The starting design was a 120-residue nanobody modelled against the tryptophan synthase alpha chain of Methanosarcina barkeri. Every structure and binding effect described here came from computation, and none was measured.

Target sequence: MERQKISEKFSELREKKEGALICYVMAGDPSAEKTGEIVKALVNGGADIIELGFPFSDPVADGPTIQVAGQRSLAAGMDTQRYFELIKNLDVGIPLVCMTYYNPVFRYGVEKFVEKAADAGISGLIVPDIPVEEAADLKNSCEKHGLDLIFLIAPTTTEGRVQKILERGSGFLYLVSRLGVTGAREDVSSSTRELLSRVETGLPKAVGFGISTGEQAAEVRDAGADAVIVGSAFVKIIDEGKDVNERLEALAKELKSGIKRAS

Starting nanobody: QVQLQESGGGLVQAGGSLRLSCAASGSSIRGYDVDWDRQAPGKQRELVATISSEGNTYYADSVKGRFTISRDNAKNTVYLQMNSLKPEDTAVYYCNAKDIRRAALGEEYWGQGTQVTVSS

Folding the sequences together gives this model.
């Protein structure tokens, strides 16, 4: 099944003057069958892009919510082959993004991993632990197979590294910024607003880290973001295991309502 | 899992200085980006300073030129040197650790905080 490309999704939304909702969940948490239902609930709630985490058991790397999600997925039998089979069989047309660490990609073989991801209908990769300076082989494989390679930018990212990311990245830019406050709503968005204005690019800017409400999504949209990325809030609903699909859909609707308004 | 403990807070007169420490245990802080946040009574928590795993820094406008964040990976500790303190700096100061490259989804570890009180 041919899925929409990331650029096509953002072009569609730009015509509607809407921001995008990007939802993260761990593939195979709590099971492969449940992941299909979860993705469908998020799409029904208004998700424009789904990030599907690849489970990895390095406890130093993940925070508690995502670590437990990965452990549940591995315990349910998730591996690289089953990951691609799960994604290939998802009945959704919006872009899917694989979020994985580099070691599983390297162990599988970079070219083989990217080829299998493309065959499964993945539109892009996020490999947050490979620096842009060392990503040439991964980028070349992604270009060869029509996948976007998405890089992270944070307030501490140097100007030189930002320029390399702008040259080598595609799909969207992942801006990681805190929703810090100094007692006022404007202060909540000041570090995010600074990061958004500092990065000049034609790529869509997606803001992640700590977003869990429609109000926060709206503030990020007002600051000039093209998308919001939400992860742990959804993963927590799945972990709790009560009324999961209804709660996922409701939270996605709340978040999409916040991000979709005209900027 | 990394655990964080702040220390070095206290009462100081305006114009004075304090040095806060964020000591990590359970795991190395080496791979983490570390923030200092503060929360004044009745206010929401605000970002004060960030230091990346590579040593690059960011400061909120309200503290630029007065505060310096630094890290010592060998001692598994991050510091906040606070100079020219003002009554407006009175808050509980928290450190926060995250692997930005792996925790882009909002995963983070917090310390329990240390009180800083600046008298006029």
């Amino acid at each position: 099944m041919e899925r929409q490309k990331i650029s096509e999704k953002f072009s569609e939304l730009r015509e509607k003057k809407e921001g995008a909702l990007i939802c993260y969940v761990m593939a195979g948490d709590p099971s492969a069958e449940k992941t299909g239902e979860i993705v469908k609930a998020l799409v029904n709630g208004g998700a424009d892009i789904i990030e599907l985490g690849f489970p990895f058991s390095d406890p130093v790397a993940d925070g508690p919510t995502i670590q437990v999600a990965g452990q549940r997925s591995l315990a349910a039998g998730m591996d690289t082959q089953r990951y691609f089979e799960l994604i290939k069989n998802l009945d959704v047309g919006i872009p899917l993004v694989c979020m994985t660490y580099y070691n599983p990609v390297f162990r599988y073989g970079v070219e083989k991993f990217v080829e299998k991801a493309a065959d499964a209908g993945i539109s892009g990769l996020i490999v947050p632990d490979i620096p842009v300076e060392e990503a040439a082989d991964l980028k070349n494989s992604c270009e060869k197979h029509g996948l976007d390679l998405i890089f992270l930018i944070a307030p501490t990212t140097t100007e030189g590294r930002v320029q390399k990311i702008l040259e080598r990245g595609s799909g969207f830019l992942y801006l990681v910024s805190r929703l810090g406050v100094t007692g006022a709503r404007e202060d909540v968005s000041s570090s995010t607003r600074e990061l958004l204005s500092r990065v000049e690019t034609g790529l869509p800017k997606a803001v992640g880290f700590g977003i869990s409400t429609g109000e926060q999504a709206a503030e990020v949209r007002d600051a000039g973001a093209d998308a919001v990325i939400v992860g742990s809030a959804f993963v927590k609903i799945i972990d709790e295991g009560k009324d999961v699909n209804e709660r996922l859909e409701a939270l996605a609707k709340e978040l999409k309502s916040g991000i979709k308004r005209a900027s | 899992q990394v655990q964080l403990q702040e220390s070095g807070g206290g009462l100081v007169q305006a114009g004075g200085s304090l040095r806060l420490s964020c000591a990590a245990s359970g795991s190395s802080i080496r791979g983490y980006d570390v923030d200092w946040d503060r929360q004044a009574p009745g206010k929401q928590r605000e970002l004060v300073a960030t230091i990346s795993s590579e040593g690059n820094t960011y400061y909120a406008d309200s503290v630029k030129g007065r505060f310096t964040i630094s890290r010592d990976n060998a001692k598994n500790t991050v510091y906040l040197q606070m100079n020219s303190l003002k009554p407006e700096d009175t808050a509980v100061y928290y450190c926060n650790a995250k692997d930005i490259r792996r925790a882009a989804l909002g995963e983070e570890y917090w310390g329990q905080g240390t009180q800083v009180t600046v008298s006029s």

Numbering runs sequentially along each chain, without an antibody scheme, and residues are the nanobody's unless marked as the target's. CDR3 made most of the contacts, with Ile100 to Leu105 reaching target residues including Tyr24, Met99, Tyr174 and Val176, and Glu107 holding target Thr65 and Ile66. CDR2 rested on target Thr156, while Asp35 and Asp37 formed salt bridges with target Arg178. Each variant was compared with the parent, the best design at that point.

## Variant 1

Three CDR3 mutations came together: p.Lys98Tyr, p.Arg102Met and p.Glu107Asp. Lys98 had sat near target Arg178, Arg102 against target Ala61 and Tyr101, and Glu107 against target Gly63, Thr65 and Ile66.

The combination was predicted to improve binding and became the parent. Tyr98 packed on target Arg178, Met102 met target Asp62 and Ile66, and Asp107 kept the hydrogen bonds while packing more widely. Relief of charge repulsion at 98 may have helped, though no mutation was isolated.

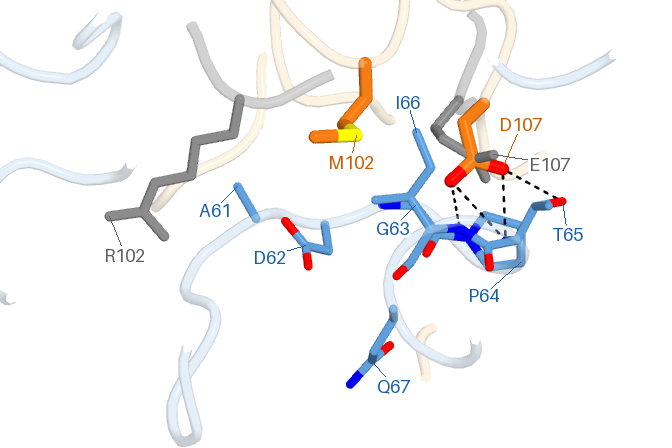
Mutations p.Glu107Asp and p.Arg102Met beside target Ala61 to Gln67, with old side chains gray, new ones orange and target residues blue. These views use one predicted model apiece and draw its polar contacts as dashes; the discussion ignores those that don't recur across predictions.

## Variant 2

Mutations p.Asp107Gly and p.Tyr109Glu replaced two CDR3 residues lying along target Gly63 to Gln67.

Predicted binding was reduced. Gly107 only grazed target Gly63, and Glu109 found no stable partner. Losing hydrogen bonds and aromatic packing together probably loosened this edge.

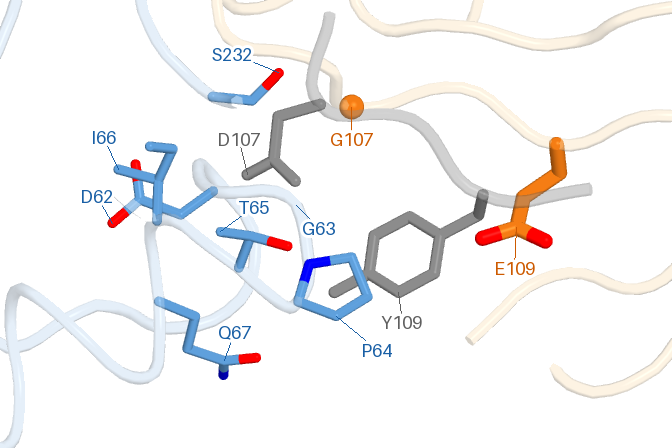
Mutations p.Asp107Gly and p.Tyr109Glu near target Asp62 to Gln67.

## Variant 3

This variant combined p.Gly106Arg, p.Asp107Val and p.Glu108Ser. The original residues had bonded to target Ser232, Thr65 and Ile66, and Arg178, respectively.

It was computed to be strongly unfavorable. The nanobody could not be placed reliably, so no new contacts explained the result, although three neighboring polar anchors had been altered at once.

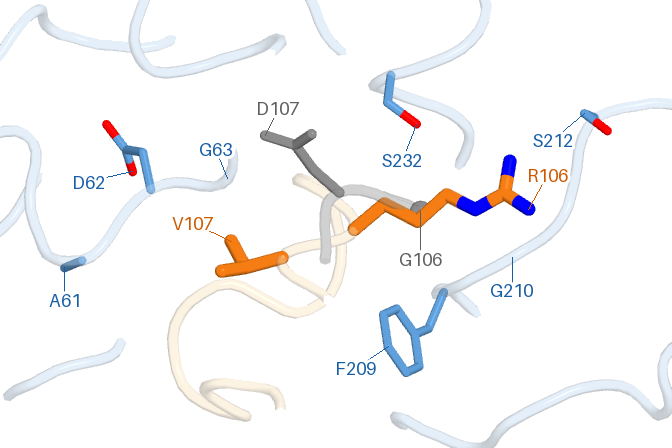
Mutations p.Asp107Val and p.Gly106Arg with target Asp62, Gly63, Phe209 and Ser232.

## Variant 4

Next came p.Asn96Glu, p.Arg101Ile and p.Met102Lys. Asn96 had hydrogen-bonded to target Arg178, Arg101 to target Tyr101 alongside a salt bridge with target Asp62, and Met102 had touched target Asp62 and Ile66.

The set was expected to reduce affinity. Glu96 paired with target Arg178 and Ile101 reached target Leu152 and Tyr174, but Lys102 made little contact. Lost polar bonds at 101 and lost packing at 102 may have outweighed the gains.

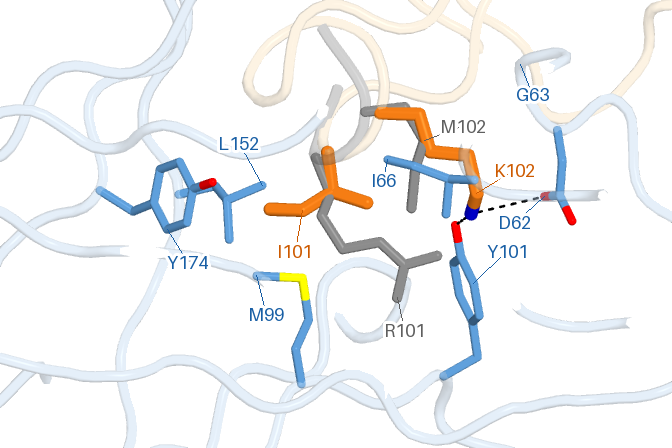
Mutations p.Arg101Ile and p.Met102Lys among target Asp62, Ile66, Tyr101, Leu152 and Tyr174.

## Variant 5

Mutations p.Asp99Met and p.Ile100Tyr altered CDR3 where Asp99 touched target Ala61 and Ile100 touched target Leu152, Ala154 and Val176.

Predicted binding was essentially unchanged, and the parent stayed. The nanobody's Met99 still met target Ala61, while Tyr100 retained only target Ala154. New bonds from Arg101 to target Glu51 and Tyr174 perhaps offset the losses.

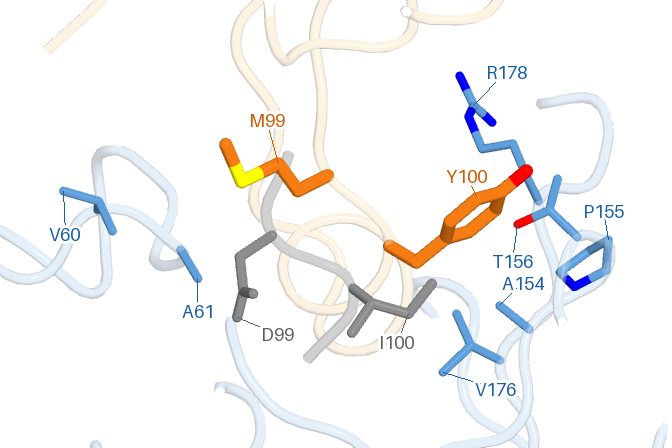
Mutations p.Ile100Tyr and p.Asp99Met near target Ala61, Ala154 and Val176.

## Variant 6

The single mutation p.Gly106Tyr added a ring where the CDR3 backbone had hydrogen-bonded to target Ser232.

It was predicted to weaken binding. Tyr106 packed on target Phe209, but the backbone bond disappeared and the nanobody shifted, pulling Tyr32 from target Ala61 and Asp62. The original pose apparently left little room for bulk here.

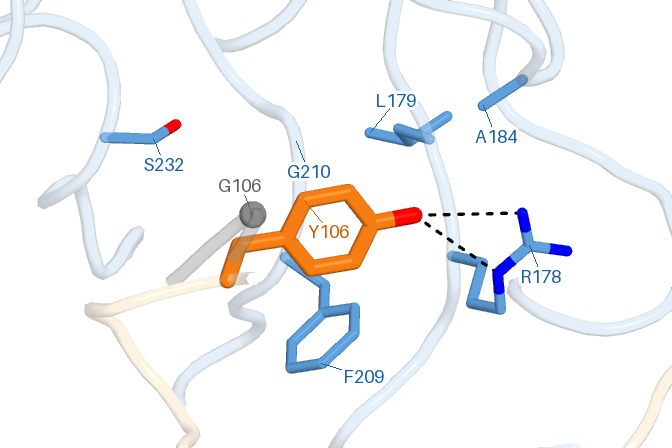
Mutation p.Gly106Tyr with target Arg178, Phe209 and Ser232.

## Variant 7

Here p.Asn96Gly and p.Arg101Ile accompanied p.Leu105Phe. Asn96 had bonded to target Arg178 and Arg101 to target Asp62 and Tyr101. Leu105 had packed on target Tyr24, Ile66 and Gly231 and bonded through its backbone to target Ser232.

Predicted binding was greatly reduced. Gly96 lost contact, Ile101 touched only target Ala61 and Pro128, and Phe105 only target Met99. The ring may have fitted leucine's niche poorly, but all three positions lost hydrogen bonds.

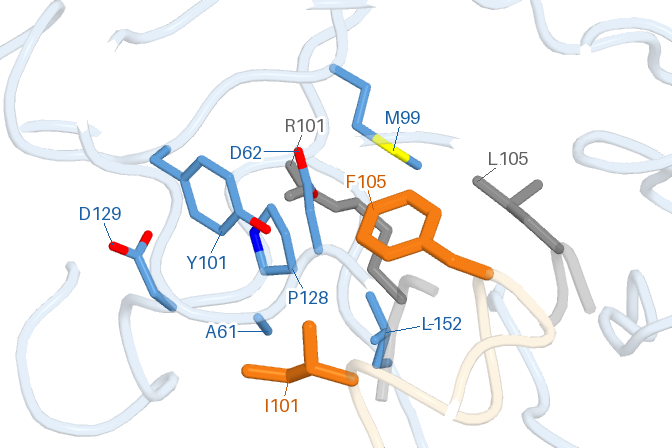
Mutations p.Leu105Phe and p.Arg101Ile near target Ala61, Asp62, Met99 and Pro128.

## Variant 8

CDR1 mutation p.Gly31Asn was paired with the reversion p.Met102Arg. Gly31 had brushed target Val60 and Ala61, and Met102 had rested on target Asp62 and Ile66.

The pair was predicted to impair binding. Asn31 made no lasting contact, and Arg102 bonded to target Asp62 and Tyr101 but left target Ile66. Nonpolar packing may matter more here than a salt bridge, although Asn31 could share the blame.

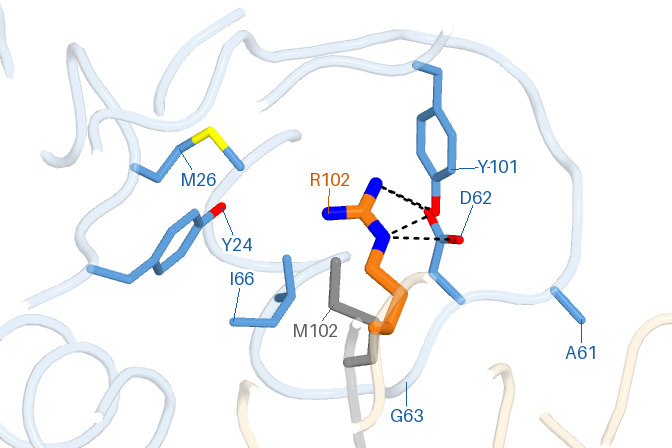
Mutation p.Met102Arg with target Asp62, Ile66 and Tyr101.

## Variant 9

Mutations p.Tyr32Asn and p.Asp35Glu in CDR1 joined p.Ala104Val in CDR3. Tyr32 had held target Ala61 and Asp62, and Asp35 target Arg178. Ala104 had nestled against target Tyr174, Val176 and Gly208, with backbone bonds to target Phe209 and Gly210.

The result was computed to be unfavorable. Glu35 kept the salt bridge, but Asn32 disengaged and Val104 lost the bond to target Gly210. Either the missing ring or crowding by branched valine could have contributed.

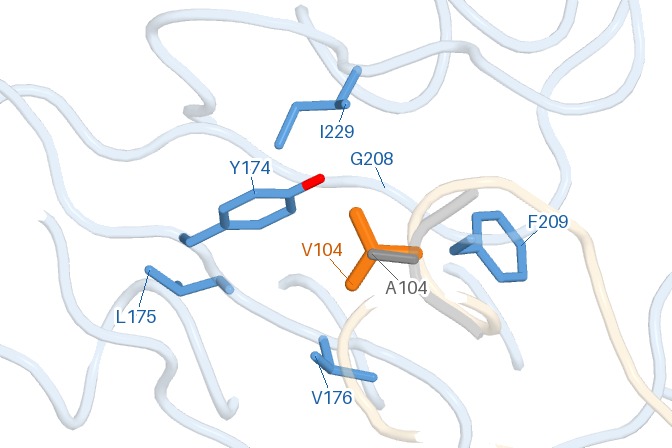
Mutation p.Ala104Val against target Tyr174, Val176, Gly208 and Phe209.

## Variant 10

This variant carried p.Tyr98Leu, p.Ile100Pro and p.Ala104Gly. Tyr98 had leaned on target Arg178, while Ile100 and Ala104 both packed around target Val176.

Together they were expected to reduce affinity sharply. No dependable binding arrangement emerged, so the contacts offered no explanation and no single mutation could be blamed.

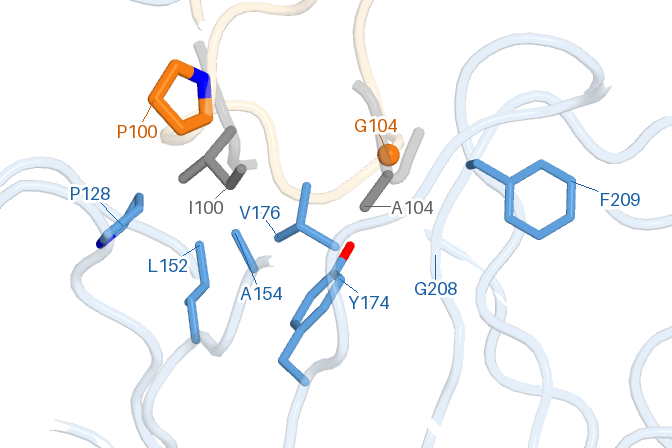
Mutations p.Ala104Gly and p.Ile100Pro with target Leu152, Ala154, Tyr174 and Val176.

## Variant 11

Mutation p.Ile100Phe changed the residue on target Leu152, Ala154 and Val176, and p.Asp107Leu changed the one bonded to target Thr65 and Ile66.

The variant was predicted to weaken binding greatly. Phe100 kept isoleucine's partners, whereas Leu107 scarcely reached target Pro64. The likelier culprit was leucine, whose side chain cannot accept hydrogen bonds from the target's backbone.

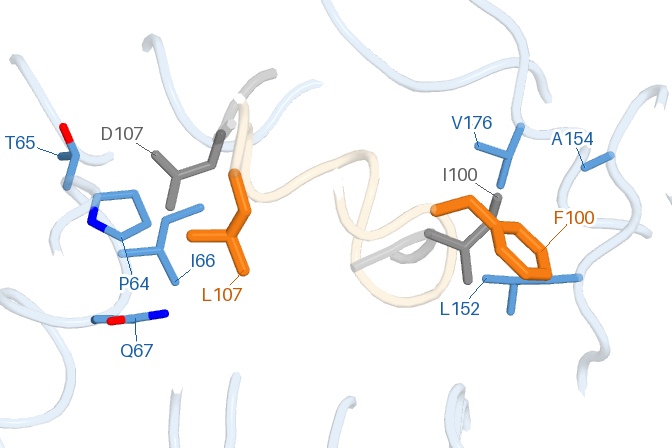
Mutations p.Asp107Leu and p.Ile100Phe with target Pro64 to Gln67, Leu152, Ala154 and Val176.

## Variant 12

Mutation p.Ile100Pro was tested alone, again replacing the side chain on target Leu152, Ala154 and Val176.

It was computed to be favorable and was carried forward. Pro100 kept target Ala154 and Val176, and Ser52 regained a contact with target Thr156. These small changes explained little, but proline may have stiffened CDR3 in a suitable shape. Variant 10 had concealed this benefit.

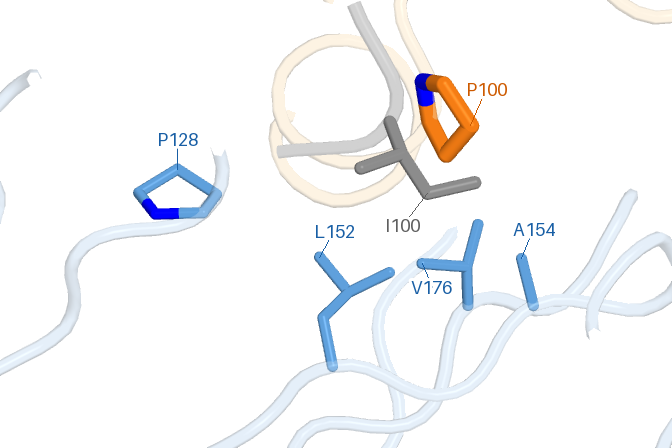
Mutation p.Ile100Pro near target Leu152, Ala154 and Val176.

## Variant 13

Mutation p.Tyr109Trp enlarged a CDR3 ring that had packed on target Gly63 and Pro64 and hydrogen-bonded to target Gln67.

Predicted binding was severely reduced. Trp109 packed on target Asp62 to Pro64 without a hydrogen bond, and both it and Gln1 lost hold of target Gln67. In this parent, extra surface apparently did not replace the polar contacts.

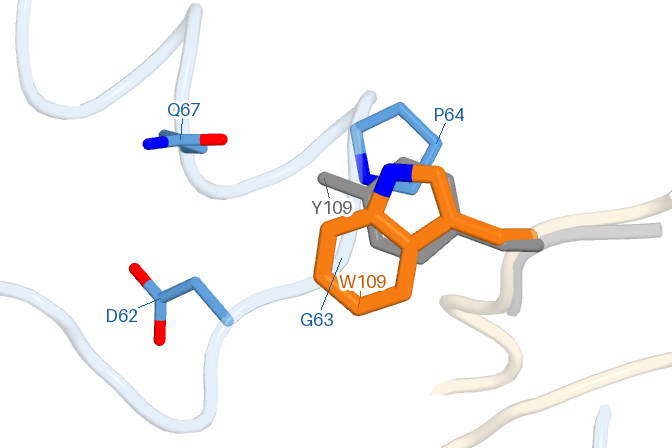
Mutation p.Tyr109Trp beside target Asp62, Gly63, Pro64 and Gln67.

## Variant 14

With p.Arg101Tyr, the CDR3 residue bonded to target Asp62 and Tyr101 became aromatic. The arginine had also touched target Met99, Pro128 and Leu152.

This was expected to enhance affinity, and the variant became the parent. The new tyrosine packed among target Met99, Ile126, Pro128, Leu152 and Tyr174 and hydrogen-bonded to target Glu51. Its ring probably suited this largely nonpolar pocket, while its hydroxyl supplied a bond that isoleucine could not.

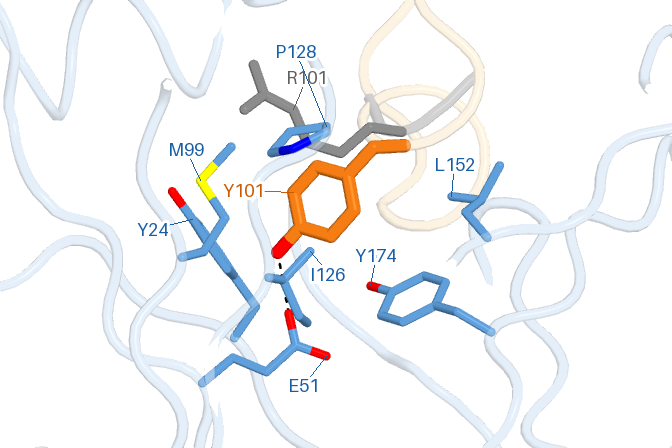
Mutation p.Arg101Tyr among target Glu51, Met99, Ile126, Pro128, Leu152 and Tyr174.

## Variant 15

Mutation p.Tyr109Trp returned alongside p.Asp99Ser. Asp99 had touched target Ala61, and Tyr109 target Gly63, Pro64 and Gln67.

The pair was predicted to strengthen binding, and both mutations were kept. Ser99 hydrogen-bonded to the backbone of target Ala61, and Trp109 to that of target Asp62, a bond absent in variant 13. Tryptophan's value seemed to depend on context, with both 99 and 101 now different, and neither mutation could be credited alone.

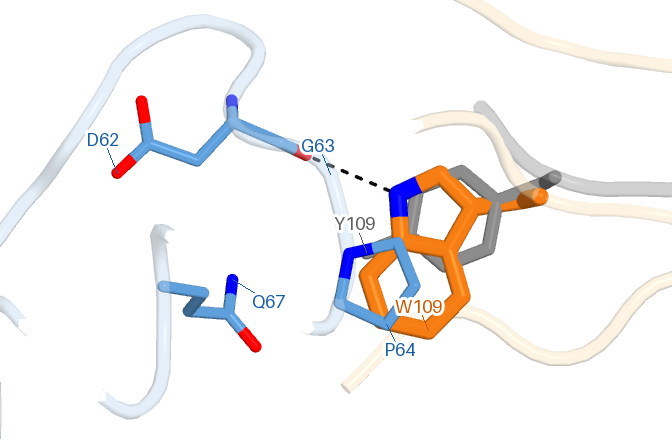
Mutation p.Tyr109Trp with target Asp62, Gly63, Pro64 and Gln67.

## Variant 16

The reversion p.Tyr101Arg replaced the ring that filled the pocket beside target Glu51.

It was predicted to impair binding. Arg101 formed salt bridges with target Glu51 and Asp62 but lost target Ile126, Leu152 and Tyr174. As in variant 14, filling the pocket appeared to be worth more than pairing charges, which are costly to strip of water.

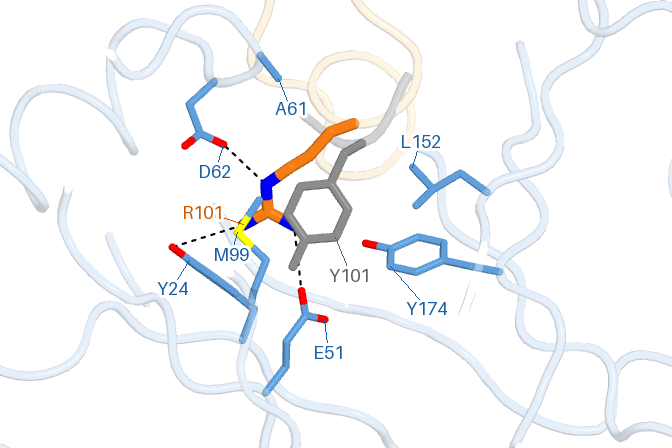
Mutation p.Tyr101Arg near target Glu51, Asp62, Leu152 and Tyr174.

## Variant 17

Mutations p.Tyr58Glu, p.Tyr98Arg and p.Pro100Val were combined. Tyr58 in CDR2 had no stable contact, Tyr98 lay on target Arg178, and Pro100 on target Ala154.

The variant was computed to be highly unfavorable. Glu58 grazed target Val181 and Val100 added packing, but Arg98 placed a positive charge by target Arg178, which lost its bonds to Asn96 and Glu108. Repulsion was a plausible cause, possibly compounded by losing proline.

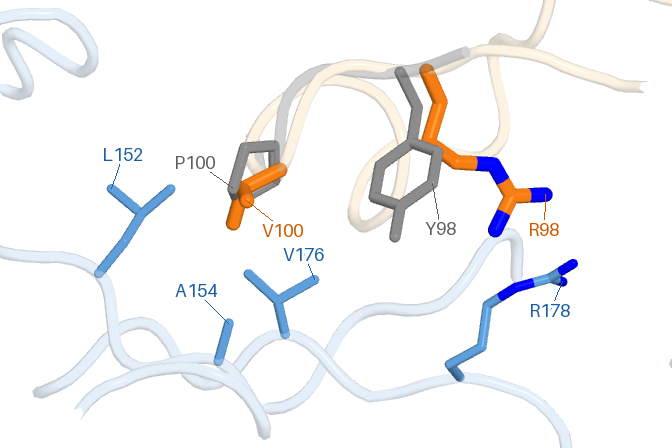
Mutations p.Pro100Val and p.Tyr98Arg with target Leu152, Ala154, Val176 and Arg178.

## The resulting design

Variant 15 was the best overall, with a confidently modelled interface and predicted binding far better than at the start. It carried p.Lys98Tyr, p.Asp99Ser, p.Ile100Pro, p.Arg101Tyr, p.Arg102Met, p.Glu107Asp and p.Tyr109Trp.

Final nanobody: QVQLQESGGGLVQAGGSLRLSCAASGSSIRGYDVDWDRQAPGKQRELVATISSEGNTYYADSVKGRFTISRDNAKNTVYLQMNSLKPEDTAVYYCNAYSPYMAALGDEWWGQGTQVTVSS

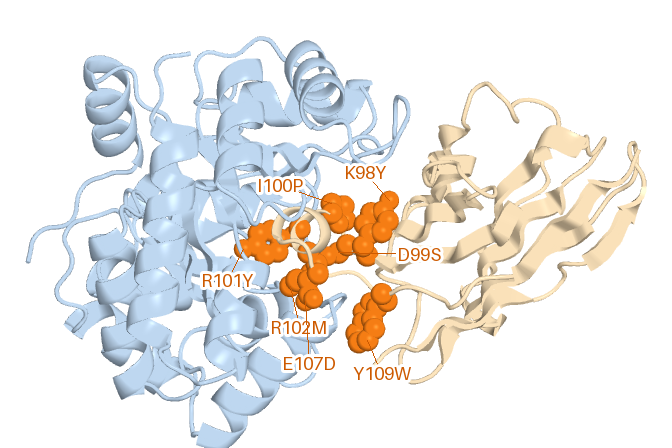
The whole final complex, with the target pale blue, the nanobody pale orange and side chains that differ from the start as orange spheres.

The predictions favored an interface carried by CDR3. The clearest preferences were tyrosine at 101, filling the pocket beside target Glu51, and proline at 100. The best design also kept small residues at 104 and 106 and leucine at 105, preserving backbone bonds to target Phe209, Gly210 and Ser232. Around target Arg178, the predictions favored neutral or acidic partners: Asp35, Asn96, Tyr98 and Glu108.

Along target Ala61 to Gln67, they favored hydrogen bonding from Tyr32, Ser99 and Asp107, with nonpolar packing from Met102. Tryptophan at 109 was favored only in a setting where it bonded to the target's backbone. The changes to avoid were arginine at 101 and bulk at 106 and, on evidence from combined mutations, positive charge at 98 or 102, enlargement of 104 or 105, and loss of the carboxylate at 107.